Q: What surface of the target does this minibinder cover?

A: It covers part of the SWIRM domain of Arabidopsis transcriptional adapter ADA2a: the N-terminal stretch, where hydrophobic residues mix with aspartates, and nearby helix and loop residues. All structures and outcomes here are computed predictions, untested by experiment.

Q: Here is the target: PRIYSGLDTWDVDGLLGADLLSETEKKMCNETRILPVHYLKMLDILTREIKKGQIKKKSDAYSFFKVEPSKVDRVYDMLVHKGIGDST

And the starting binder: SIYGYHAVVKLMGKDEDGKYAYIAQIKDKDGNVAVLNIKSKEEYSRKEMMKMIKEGLKKYGKKEKTAKSVAKKIKKFLKEKYDLEVELEELN

In silico complex, binder last:
């Protein structure tokens, strides 16, 4: 959401779900200003829809979320690094 | 926990108007999390803000059944009692 973009700092440490994230995932959440619980929910949705065949490429994912496509891209890329989904 | 709800709050920073921005998260027994975005002209510590949120949980948590429903009551409570700017975050 846009209300986070105007803040002078952003750090997800201490928020629910942050302790489940790797340092790379936390860095991505900090850069994109995505809450850890929202990120984890996005991963769950993406994983399920990829396995169902509803998402075959990054752009297929955009309609599942209300956030900007650039943020969806970042989460999708993270999922691919985890070995789920297709980078092609 | 209060009536099965677990709350976390963090001061996230200041906005361009100098207001202090907090994120409060309320987790219910089912694991669902509601998020409140809180802005304040005055700086409250994490403990002070947590105390205000817990006050709301004590008042409304027995009757409400979900994190979202109790968070809606706490939003109104914080606005009315403490004159805070509060919005419920949509997670989807």
């Amino acid at each position: 959401p846009r209300i986070y973009s105007g803040l002078d700092t952003w750090d997800v440490d201490g928020l629910l779900g942050a302790d489940l994230l790797s340092e790379t995932e936390k860095k991505m959440c900090n850069e994109t200003r995505i809450l850890p619980v929202h990120y984890l929910k996005m991963l769950d949705i993406l994983t399920r829809e990829i396995k169902k065949g509803q998402i075959k490429k990054k752009s297929d994912a955009y309609s599942f979320f209300k956030v900007e496509p650039s943020k969806v891209d970042r989460v999708y890329d993270m999922l691919v690094h985890k070995g789920i989904g297709d980078s092609t | 926990s209060i009536y099965g709800y677990h709350a976390v709050v963090k001061l996230m920073g200041k906005d361009e108007d100098g207001k202090y921005a907090y994120i409060a998260q309320i987790k219910d027994k089912d694991g669902n999390v509601a998020v409140l975005n809180i802005k304040s002209k005055e700086e409250y510590s994490r403990k002070e803000m947590m105390k205000m949120i817990k006050e709301g949980l004590k008042k409304y948590g027995k009757k409400e059944k979900t994190a979202k429903s109790v968070a809606k009551k706490i939003k109104k409570f914080l606005k009315e009692k403490y004159d805070l700017e509060v919005e419920l975050e949509e997670l989807n």

Binder Gly13, in strand 1, only grazes target Leu7, Asp8 and Thr9. Is G13K predicted to be the better binder?

A: No, predicted worse. The lysine rests against target Asp8, but binder Lys14 shifts its backbone pairing from target Asp8 to Leu7, suggesting a disturbed strand edge.

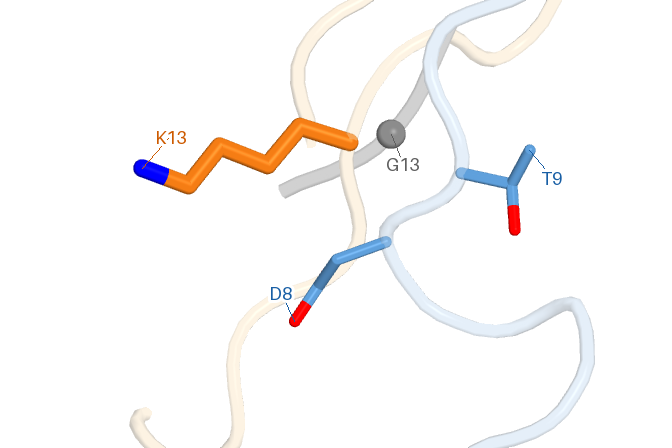
G13K near target Asp8 and Thr9, with the old residue gray, the new one orange and target residues blue. The close-ups each come from a single predicted structure, whose polar contacts are dashed; the discussion ignores those that don't recur across predictions.

Q: Binder Asn37, in strand 3, touches target Ile3 and hydrogen-bonds to Tyr4. I only want improvements. Does N37H qualify?

A: It doesn't; predicted binding is flat. Histidine keeps those contacts and adds target Pro1, apparently doing much the same job.

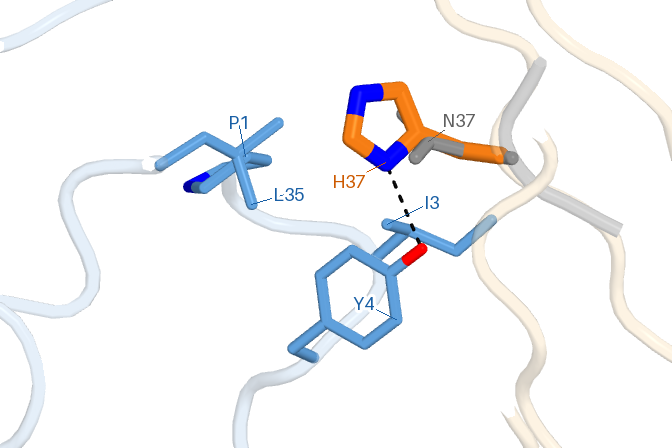
N37H beside target Pro1, Ile3 and Tyr4.

Q: Binder Lys10, in strand 1, touches target Leu15 and hydrogen-bonds to the backbone of Asp11 and Asp13. Is K10R a stronger binder?

A: No, it's predicted to be weaker. Arginine retains the charge, those bonds and the leucine contact, so the cause is unclear.

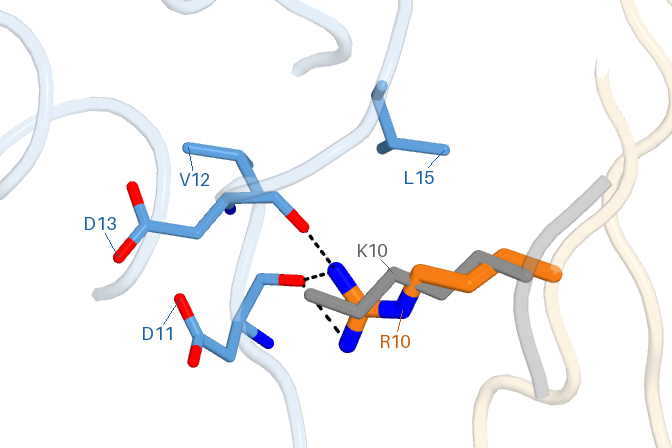
K10R beside target Asp11, Asp13 and Leu15.

Q: Binder Gln25, in strand 2, lies against target Leu15 and Leu16, hydrogen-bonding to the latter's backbone. Q25Y: good idea or bad?

A: Bad idea; predicted binding drops sharply. No reliable bound arrangement emerges, so crowding by the ring is only a guess.

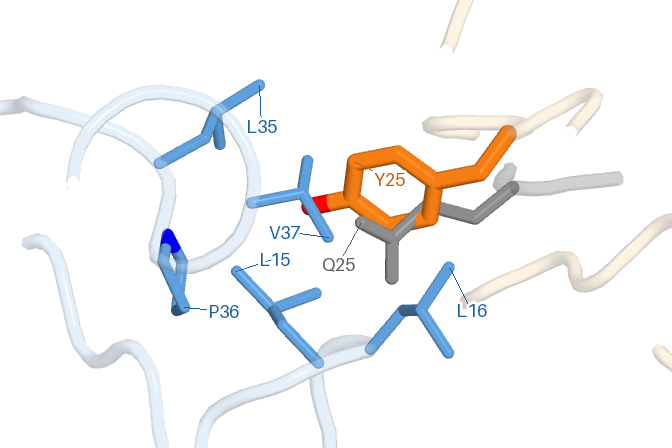
Q25Y with target Leu15, Leu16 and Val37.

Q: Binder Glu16, in a loop, brushes target Gly6. Does E16Y hold on as well?

A: Yes, about as well in the prediction. Tyrosine meets target Gly6 and hydrogen-bonds to Asp8, but binder Lys14 loses its backbone pairing with that aspartate, perhaps cancelling the gain.

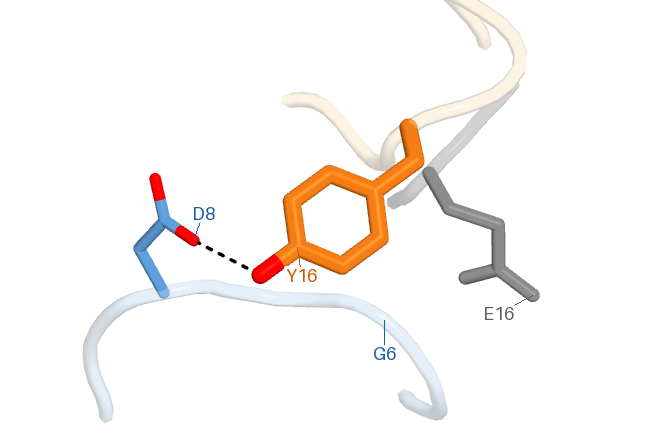
E16Y beside target Gly6 and Asp8.

Q: Binder Lys10 bonds to the target backbone, while nearby Met12 touches target Trp10 and Leu15. Is K10E with M12L predicted to be better?

A: No, predicted worse. Glutamate cannot donate lysine's hydrogen bonds, and leucine trades target Leu15 for Tyr4 and Leu7. Either mutation could be responsible.

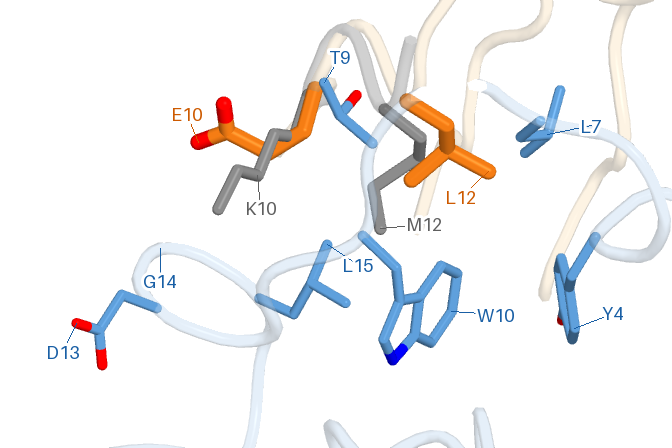
K10E and M12L among target Tyr4, Leu7, Trp10 and Leu15.

Q: Binder Ser40, in strand 3, has no lasting target contact. Does S40A qualify as an improvement?

A: It qualifies; predicted binding rises greatly, making this the running best. Alanine has no lasting contact either, so the interface doesn't explain the gain.

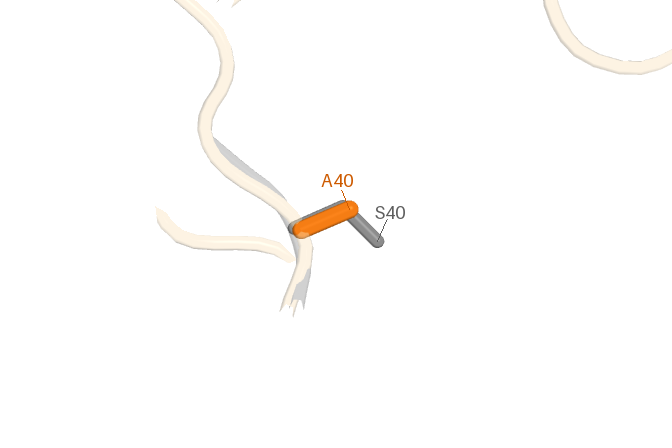
S40A, with no target residue close enough to draw.

Q: Binder Met12 touches target Trp10 and Leu15 and bonds through its backbone to Thr9; binder Asp15 skims target Gly6 and Leu7. Is M12Y with D15T stronger?

A: No, it's predicted to be far weaker. Threonine stays peripheral, tyrosine loses the bond to target Thr9, and binder Lys14 loses its bonds to target Asp8. The ring may displace the strand, though neither mutation is isolated.

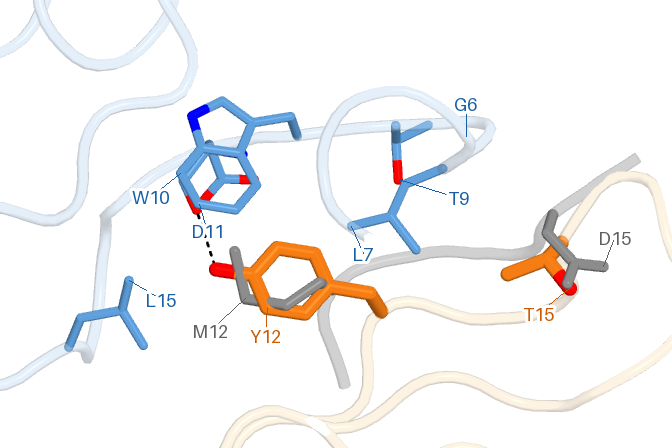
M12Y and D15T near target Gly6, Leu7, Trp10 and Asp11.

Q: Binder Gln25 sits against target Leu15 and Leu16, and binder Lys27 hardly reaches the latter. Q25E with K27A: good idea or bad?

A: Good idea; predicted affinity rises, and both join the running best. Glutamate keeps glutamine's contacts, while alanine remains marginal. The shift in charge might help, but neither mutation can take sole credit.

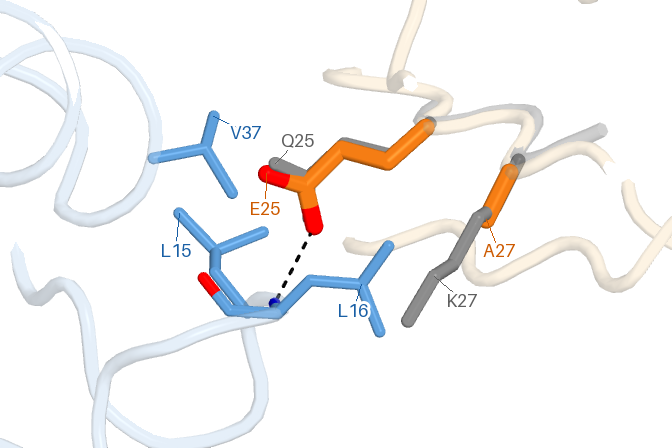
Q25E and K27A near target Leu15, Leu16 and Val37.

Q: Binder Glu90, in the tail loop, grazes target His38. Does E90D hold on as well?

A: Yes, about as well by prediction, so it isn't kept. Aspartate forms a salt bridge with target Lys66, possibly too exposed to water to add much.

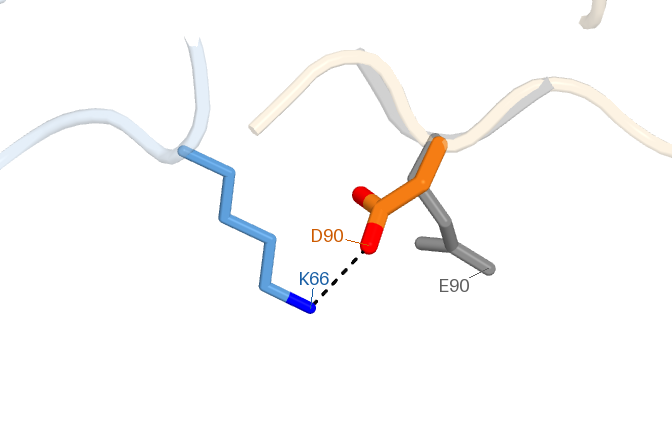
E90D beside target Lys66.

Q: Binder Ala21, in strand 2, touches target Leu7. Is A21V predicted to be better?

A: Yes, predicted slightly better, and it becomes the running best. Valine meets the same leucine; its larger, strand-friendly side chain probably fits more snugly.

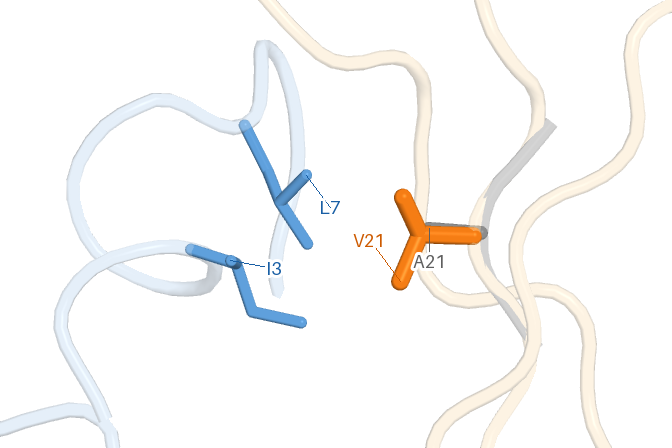
A21V beside target Ile3 and Leu7.

Q: Binder Leu91, in the tail, leans on target His38 and bonds through its backbone to Lys41. Does L91T qualify as an improvement?

A: It doesn't; predicted binding goes down. The backbone bond survives, but contact with target His38 goes, probably because threonine is shorter and more polar.

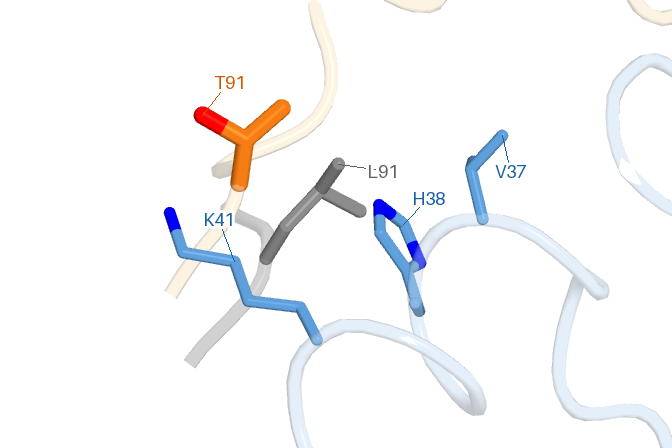
L91T near target Val37, His38 and Lys41.

Q: Binder Ala40 has no stable target contact, and Glu90 only brushes target His38. Is A40S with E90D stronger?

A: No, it's predicted to bind about as well, and neither is kept. Aspartate again pairs with target Lys66. Restoring serine shows no clear cost here, so alanine's earlier benefit may depend on context.

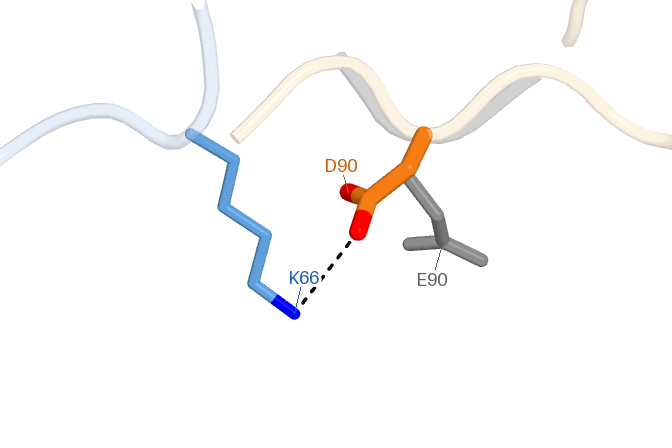
E90D with target Lys66.

Q: Binder Glu16 skims target Gly6, and binder Glu25 contacts target Leu15 and Leu16. E16N with E25Y: good idea or bad?

A: Bad idea; predicted binding falls steeply, with no dependable placement on the target. Tyrosine is the likelier culprit, given Q25Y, though E16N may contribute.

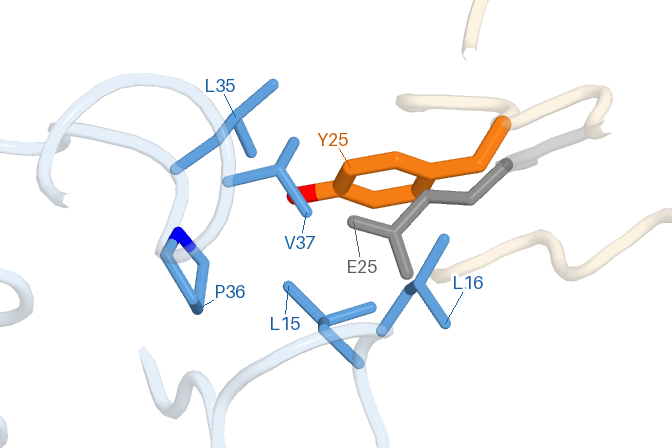
E25Y with target Leu15, Leu16 and Val37.

Q: Binder Asn92, at the C-terminus, makes backbone bonds to target His38 and Lys66. Does N92E hold on as well?

A: Yes, about as well in the prediction, so asparagine stays. Glutamate adds a salt bridge to target Lys66, perhaps offset by contacts lost elsewhere with target Pro1 and Ile3.

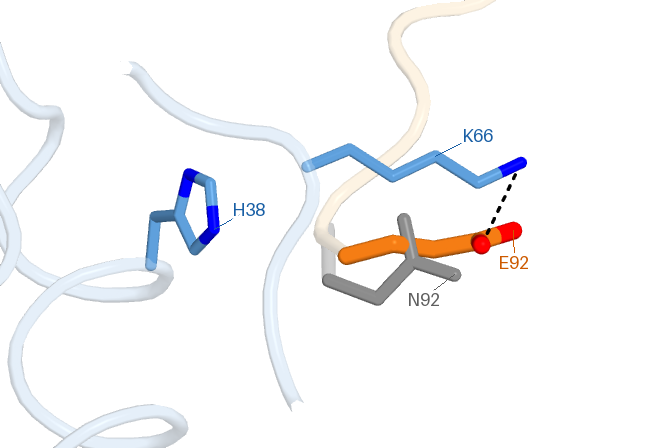
N92E beside target His38 and Lys66.

Q: Which design comes out best overall?

A: The one carrying A21V, Q25E, K27A and S40A, predicted to bind far better than the start, with a confidently modelled interface: SIYGYHAVVKLMGKDEDGKYVYIAEIADKDGNVAVLNIKAKEEYSRKEMMKMIKEGLKKYGKKEKTAKSVAKKIKKFLKEKYDLEVELEELN

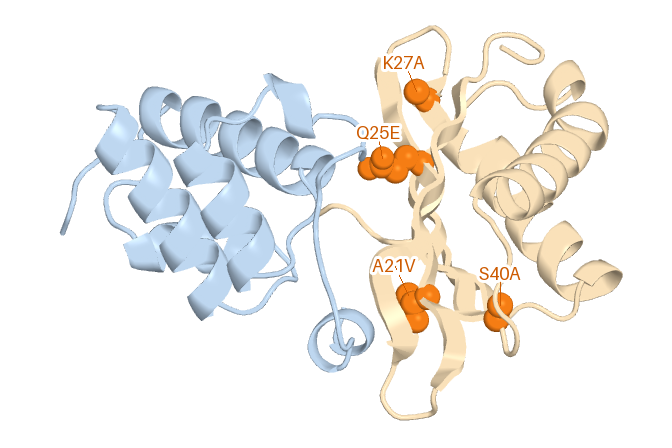
The final complex, with the target pale blue, the binder pale orange and the changed side chains as orange spheres.

Q: What does this target want from a binder?

A: The predictions favor a strand edge that hydrogen-bonds to the target's Asp8 to Asp13 loop, through the binder's Lys10 side chain and the backbones of Met12 and Lys14. They favor keeping lysine, methionine and glycine at binder positions 10, 12 and 13, since every variant changing them fares worse.

Alongside, binder Val8, Val21, Ile23, Val33 and Val35 supply hydrophobic cover for target Tyr4, Leu7, Leu15, Leu16, Leu35 and Val37, while binder Leu91 suits target His38 better than threonine does. The predictions also favor binder Glu25 together with Ala27 and, less consistently, Ala40. They argue against tyrosine at binder position 25, and show no clear reward for extra salt bridges from the tail.